Side-chain changes in a minibinder against a MerR family regulator

A methionine midway along a helical, methionine-rich surface marked the centre of this binding site. The target was a bacterial MerR family transcriptional regulator, and the binder was a 63-residue minibinder that met it with two helices.

Target sequence: MANTHKGKPLFMISVVSEMLDIHPQTLRLYEREGLIVPSRTEGNTRLYSEEDIERLRTILSLTRDLGVNLAGVEVILSMRDKMEQMQRVMMEMMNYIQSHMAREAENAKTNSGSSLVRASKGDLVKAED

Starting binder: SKKRAYLQGFRRKKARGEATIAELRRMLARMGGEGADAFNRLLDGYADFNDALERALIAILRQ

Backbone model:
């Protein structure tokens, strides 16, 4: 590993080039085309995360193994990124709904344990058992 | 083939997403109300997008 940050490895372009058998100029081309966005040090050195490496493996699979051109790769990656975003939103919905239903079930239990109580003259407050 | 294997991997991922959508729809049916309608419309869009992605992927892989 070229670098480690908070326990997650980061890789310099020369290491990525060797790992994936890909020319550094091709890695720079992928960045220019927006297919990958590595982080930068203050010295402007590119650092690739494990997620960046997996994205590169996908690009190489699509190009080298499946014969997809870079325009097609861009479409596929953009749509996969959107699918992943949609999955995250769905998981947040699930958490929200589960929490809401848990609160509703707890409120119903509390309300069932109470009687109807008048708050003041002329008012009727819902009684719960 | 490699193309078929890639498409099969995508279809497995799509099926997991469809299962998540189905579970959410069951939960929303219990919740009810205007919020449930809004969430269901969002889920409709997600399902349509996943179907469109599969069609696009098939078309791209046939090139």
């Amino acid at each position: 590993m070229a670098n480690t940050h908070k326990g997650k490895p980061l890789f310099m372009i020369s290491v990525v080039s060797e790992m994936l058998d890909i020319h550094p100029q091709t890695l720079r081309l992928y960045e220019r085309e927006g297919l990958i966005v590595p982080s930068r040090t203050e010295g402007n050195t590119r650092l690739y995360s494990e997620e960046d490496i997996e994205r590169l493996r996908t690009i190489l699979s699509l190009t080298r193994d499946l014969g997809v051109n870079l325009a097609g790769v861009e479409v596929i990656l953009s749509m996969r990124d959107k699918m992943e975003q949609m999955q995250r939103v769905m998981m947040e919905m699930m958490n929200y709904i589960q929490s809401h239903m848990a609160r509703e079930a707890e409120n119903a239990k509390t309300n069932s344990g109470s009687s109807l109580v008048r708050a003041s003259k002329g008012d009727l407050v819902k009684a719960e058992d | 083939s490699k193309k078929r294997a890639y498409l099969q991997g995508f279809r497995r991922k799509k099926a997991r997403g469809e299962a998540t959508i189905a579970e959410l729809r069951r939960m929303l049916a219990r919740m009810g109300g205007e919020g449930a309608d809004a969430f269901n419309r969002l889920l409709d869009g997600y399902a349509d997008f996943n179907d469109a992605l599969e069609r696009a992927l098939i078309a791209i892989l046939r090139q």

That central residue, the target's Met90, lay in a nonpolar strip with Met79, Met83, Met86, Met93 and Met94. Each mutant was made from the working design, the best variant up to that point, and compared with it. All structures and effects on binding were computed predictions, and none was measured.

1. L28K/A56G scored below the starting design. The binder's Leu28 had rested against the target's Ile97, while Ala56 had no steady partner. The mutant could not be placed reliably. A charge beside Ile97 or a helix-loosening glycine could each have been responsible.

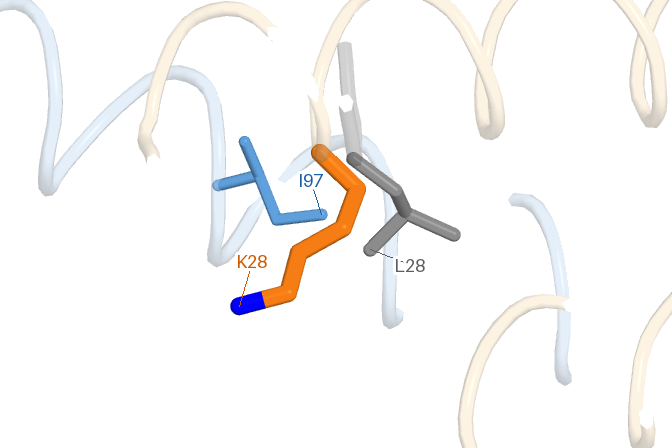
L28K beside the target's Ile97, with the old side chain in gray, the new one in orange and the target in blue. Throughout, dashed lines are the polar contacts of just the one model drawn; the description keeps to bonds found in a majority of the models.

2. T20V lowered predicted affinity. The binder's Thr20 had hydrogen-bonded to the target's Gln87 and touched Met90. Valine has a similar size but no hydroxyl, so losing that bond was a plausible cause, although no dependable pose confirmed it.

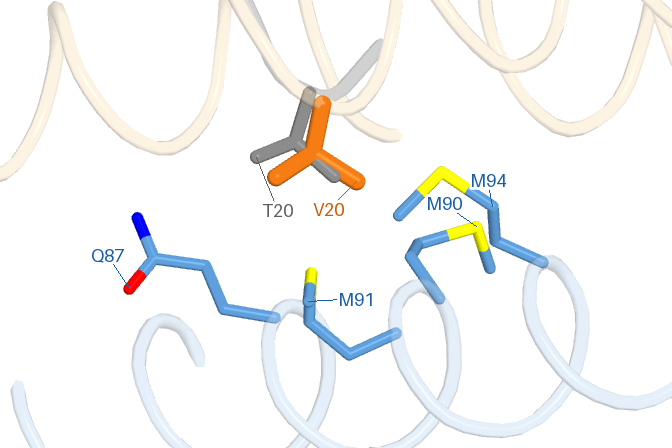
T20V with the target's Gln87, Met90, Met91 and Met94.

3. K3M was expected to hurt. The binder's Lys3 had lain against the target's Leu66, and the mutant's placement was uncertain. Methionine should suit a leucine neighbour, so the contacts did not explain this result.

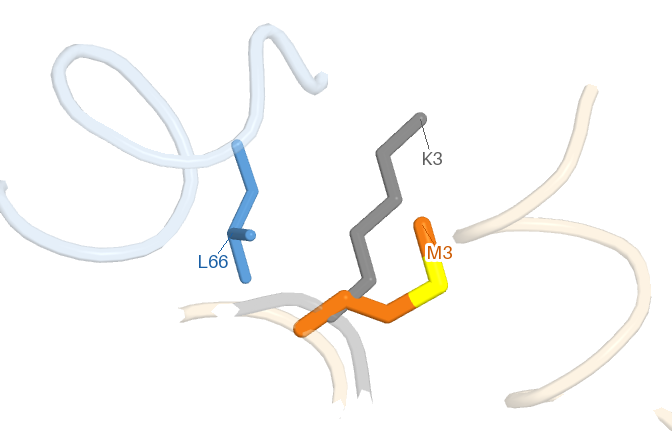
K3M next to the target's Leu66.

4. With L24G, predicted affinity was lower. The binder's Leu24 had nestled among the target's Met90, Met93 and Met94. No clear binding mode emerged with glycine, which probably left that hollow empty and made the first helix more flexible.

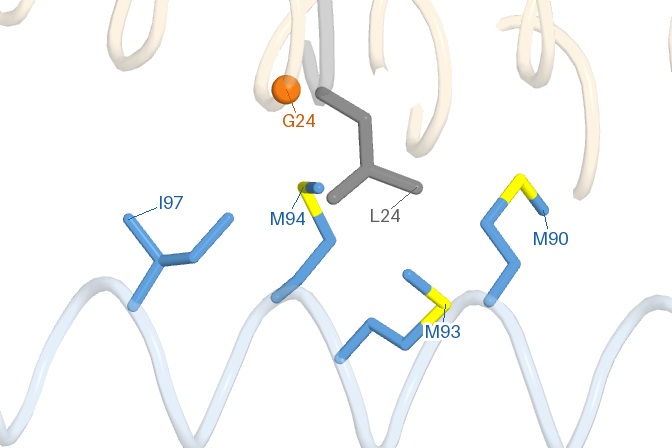
L24G among the target's Met90, Met93, Met94 and Ile97.

5. G17H scored above the starting design and became the working design. The binder's Gly17 had only grazed the target's Gln87 and Met90, whereas histidine pressed against both and reached Met83 and Met86, apparently filling vacant space. Elsewhere, the binder's Ala56 gained contact with the target's Met79, and its Leu61 eased away from Leu66.

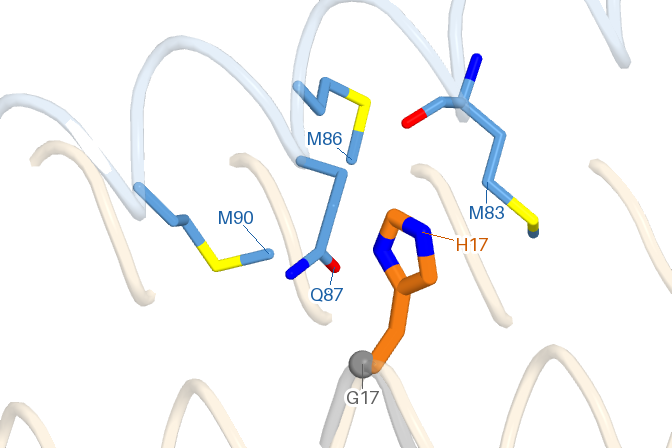
G17H with the target's Met83, Met86, Gln87 and Met90.

6. Y46L scored far below the new working design. Tyr46, on the binder's second helix, had covered the target's Met86, Val89 and Met90. The prediction settled on no firm pose, perhaps because leucine could not span the surface covered by the aromatic ring.

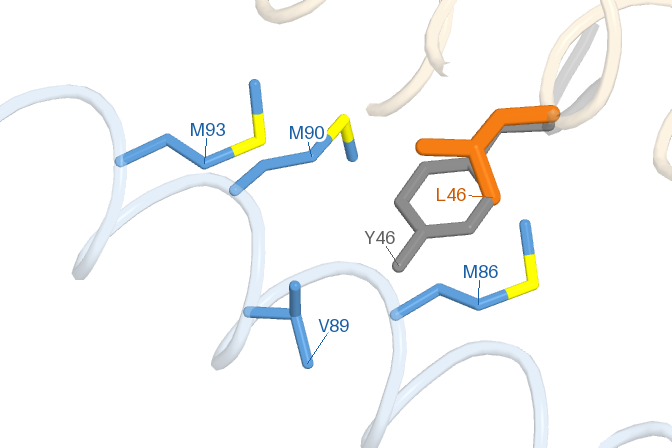
Y46L facing the target's Met86, Val89, Met90 and Met93.

7. F10L/L43A gave much lower predicted affinity. The binder's Phe10 had touched the target's Met83, and its Leu43 had met Met90 and Met93. Both changes removed nonpolar bulk, and the mutant had no trustworthy placement, but their shares of the loss could not be separated.

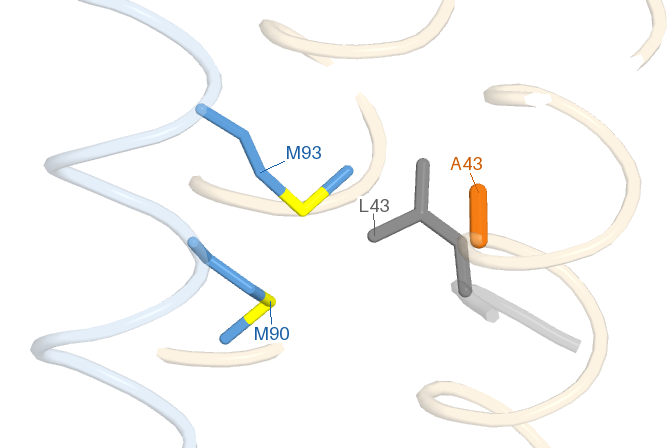
L43A beside the target's Met90 and Met93.

8. L24W/F39V was expected to hurt greatly. Tryptophan may have crowded the methionine hollow that had held the binder's Leu24, while valine may have fallen short of the target's Met93 and Tyr96, the partners of Phe39. The modelled complex was too uncertain to check either idea.

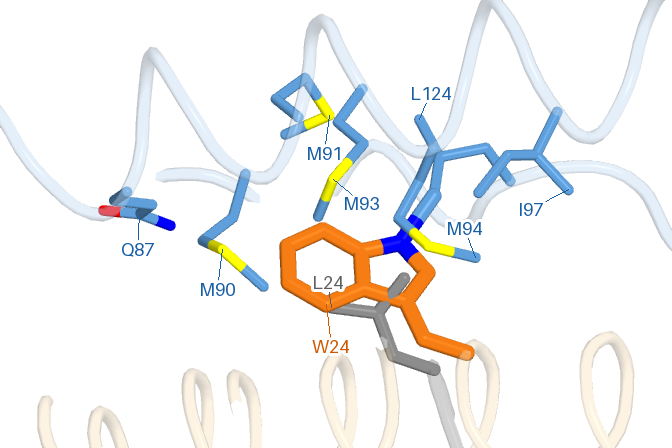
L24W with nearby target residues, including Met90, Met93, Met94 and Ile97.

9. For I21E/Y46L, predicted affinity was far lower. The binder's Ile21 and Tyr46 had both leaned on the target's Met90, and no convincing arrangement remained. A carboxylate is a poor partner for methionine, but Y46L had already been very costly alone, so the glutamate's effect was unknown.

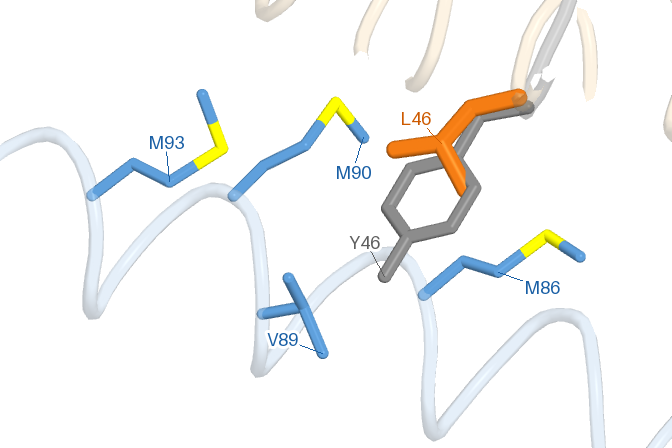
Y46L and the target's Met86, Val89, Met90 and Met93.

10. R30E/L61F raised predicted affinity, and both changes were carried forward. The binder's Glu30 touched the target's Met101, as arginine had. Its Phe61 settled onto the target's Leu66 and Val68, which leucine had merely brushed. The ring's longer reach offered an explanation, though neither change was tested alone.

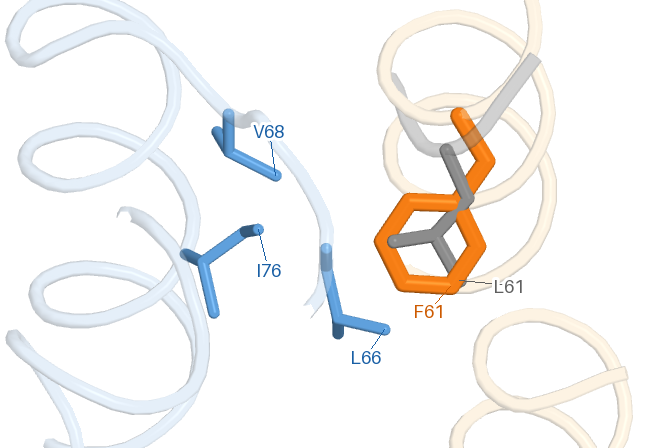
L61F near the target's Leu66, Val68 and Ile76.

11. L24Y/N50W scored far below the working design. The binder's Tyr24 kept the target's Met94 but lost Met90 and Met93, while Trp50 lay on Met83, which asparagine had scarcely reached. The binder shifted: its Phe39, Tyr46 and Phe49 found additional partners, but Phe10 lost Met83, and His17 lost Met83 and Met90. Either larger ring might have forced that movement.

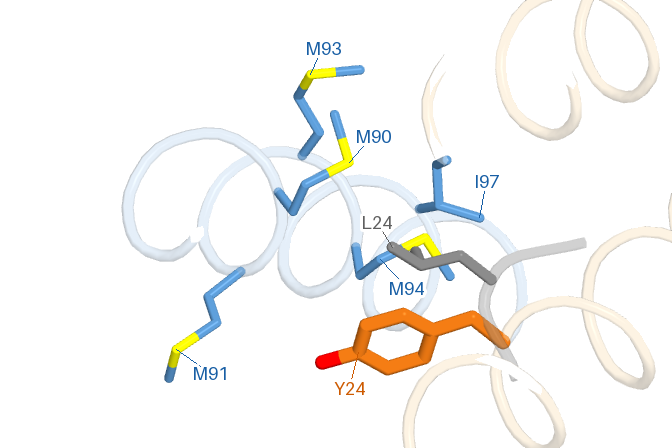
L24Y among the target's Met90, Met93, Met94 and Ile97.

12. F39A/Y46V reduced predicted affinity. The binder's Ala39 still touched the target's Met93 but no longer Tyr96, and Val46 kept Met86 and Met90 but lost Val89. Both smaller side chains seemed to leave part of the surface uncovered.

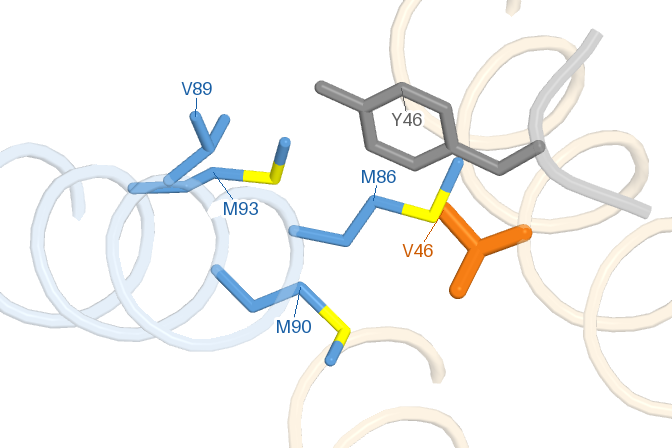
Y46V opposite the target's Met86, Val89, Met90 and Met93.

13. F49V/L57W was expected to hurt. The binder's Val49 retained the target's Lys82 and Met86, and Trp57 added Met79 to leucine's contact with Ile76. However, the binder's Phe61 lost Val68, and its Lys13 came near the target's similarly charged Arg80. These disturbances may have outweighed the added packing.

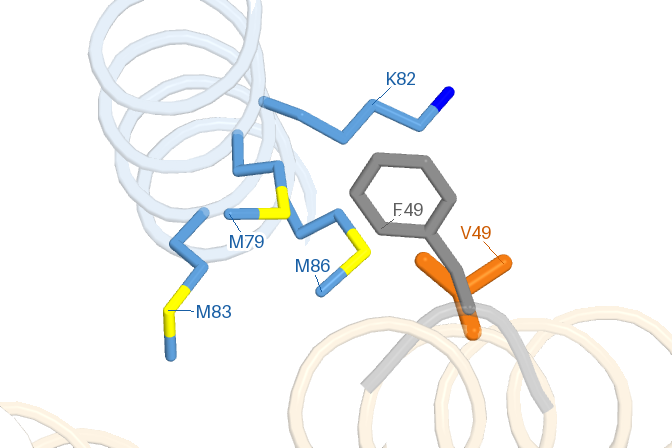
F49V with the target's Met79, Lys82, Met83 and Met86.

14. L43I scored below the working design. The binder's Leu43 had reached the target's Met90 and Met93, but isoleucine reached only Met93. Because the two side chains are isomers, shape probably mattered more than hydrophobicity here.

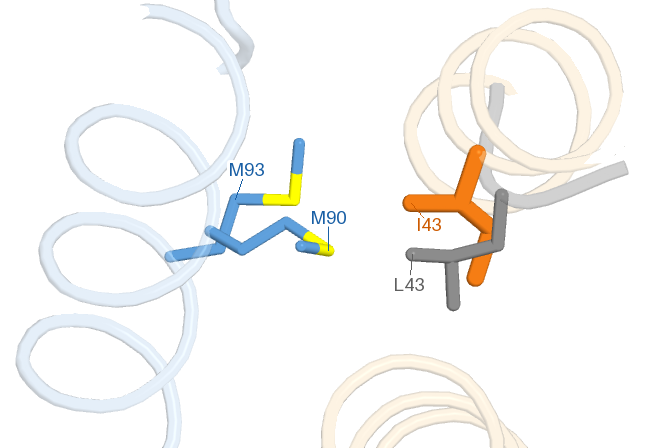
L43I beside the target's Met90 and Met93.

15. Y46L, now in a design carrying R30E/L61F, again lowered predicted affinity, though less sharply. The binder's Leu46 held the target's Met86 and Met90 but missed Val89, and neighbouring Leu43 lost Met90. As with valine, insufficient reach was a likely cause.

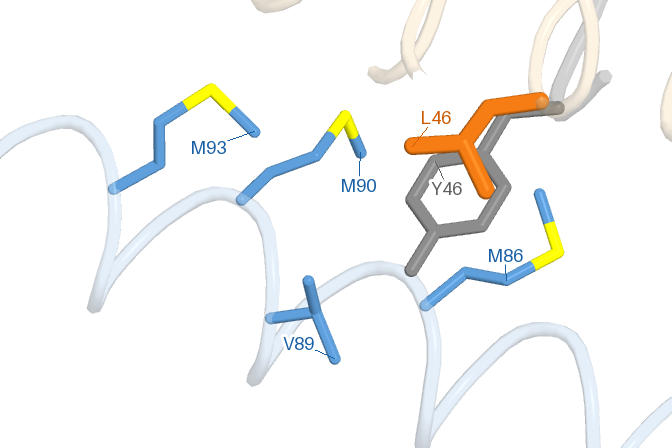
Y46L alongside the target's Met86, Val89, Met90 and Met93.

16. With L42F, predicted affinity was lower. The binder's residue 42 touched the target's Met93 before and after, and its distant Lys2 gained contact with Asp65. The ring found no new partner, but the contacts gave no clear reason for the decline.

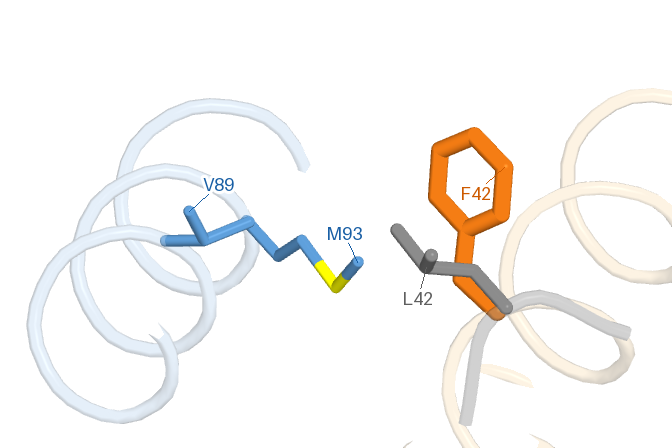
L42F near the target's Val89 and Met93.

17. L24M was expected to hurt badly. The binder's Leu24 had fitted between the target's Met90, Met93 and Met94, whereas this mutant could not be positioned with any assurance. Methionine is also nonpolar, which suggested that the hollow favored leucine's compact, branched shape.

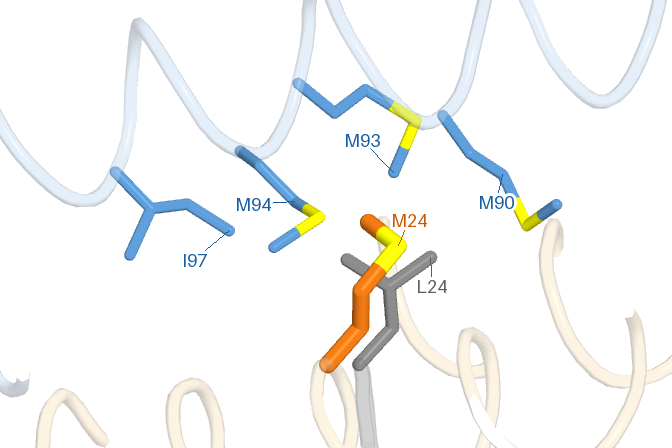
L24M amid the target's Met90, Met93, Met94 and Ile97.

18. K2M/Y46I scored below the working design. The binder's Met2 lay against the target's Asp65, which lysine had only skimmed. Its Ile46 kept Met86 and Met90 but lost Val89. That echoed the other replacements of Tyr46, although a cost from K2M could not be excluded.

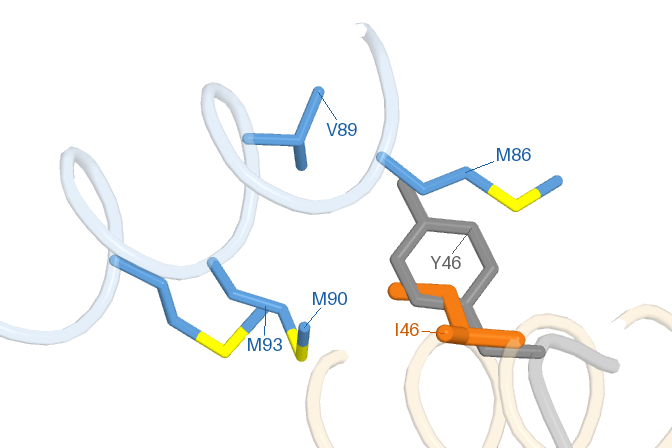
Y46I facing the target's Met86, Val89, Met90 and Met93.

19. L53S gave higher predicted affinity and was kept. The binder's Leu53 had touched the target's Met79 and Met83. Serine retained only Met79, while the binder's Phe49 gained Met83. The smaller residue may have made room for that ring, one helical turn away.

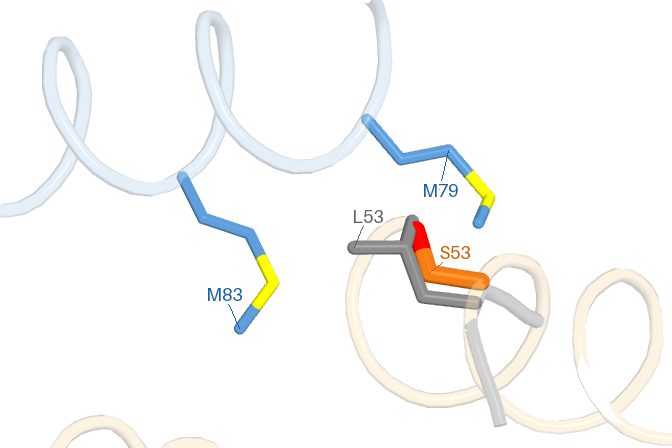
L53S next to the target's Met79 and Met83.

The best design overall carried G17H/R30E/L53S/L61F and scored far above the start, with a confidently predicted interface.

Final binder: SKKRAYLQGFRRKKARHEATIAELRRMLAEMGGEGADAFNRLLDGYADFNDASERALIAIFRQ

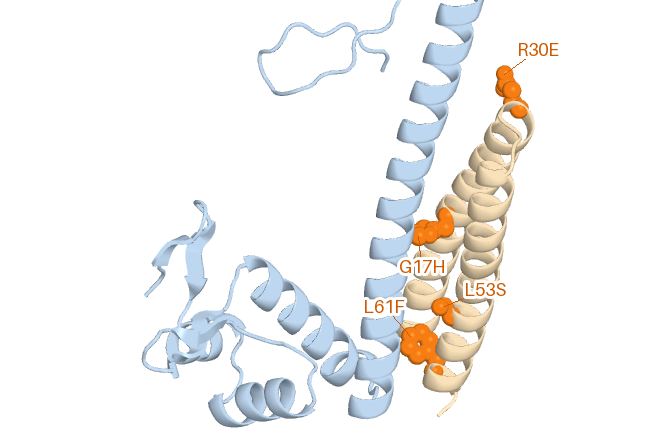
The final complex, with the target in pale blue, the binder in pale orange and the side chains that differ from the start as orange spheres.

For this target, the predictions favored a binder that covered the methionine strip with closely fitted side chains. At the centre, they preferred leucine at binder positions 24 and 43, against the target's Met90 and Met93, and tyrosine at 46, reaching across to Val89. Polar groups suited the region around the target's Gln87: threonine outscored valine at binder position 20, and histidine at 17 filled space and, in the final model, hydrogen-bonded to the backbone of the target's Met83.

Farther along, the predictions favored a small serine at binder position 53 beside an aromatic Phe49. Phenylalanine at 61, against the target's Leu66 and Val68, was also favored, though tested only together with Glu30. The changes to avoid were shortening Tyr46, reshaping either central leucine and, on the evidence of paired changes, trimming the interface phenylalanines or placing charges against the nonpolar strip. Added nonpolar bulk alone did not ensure higher predicted affinity.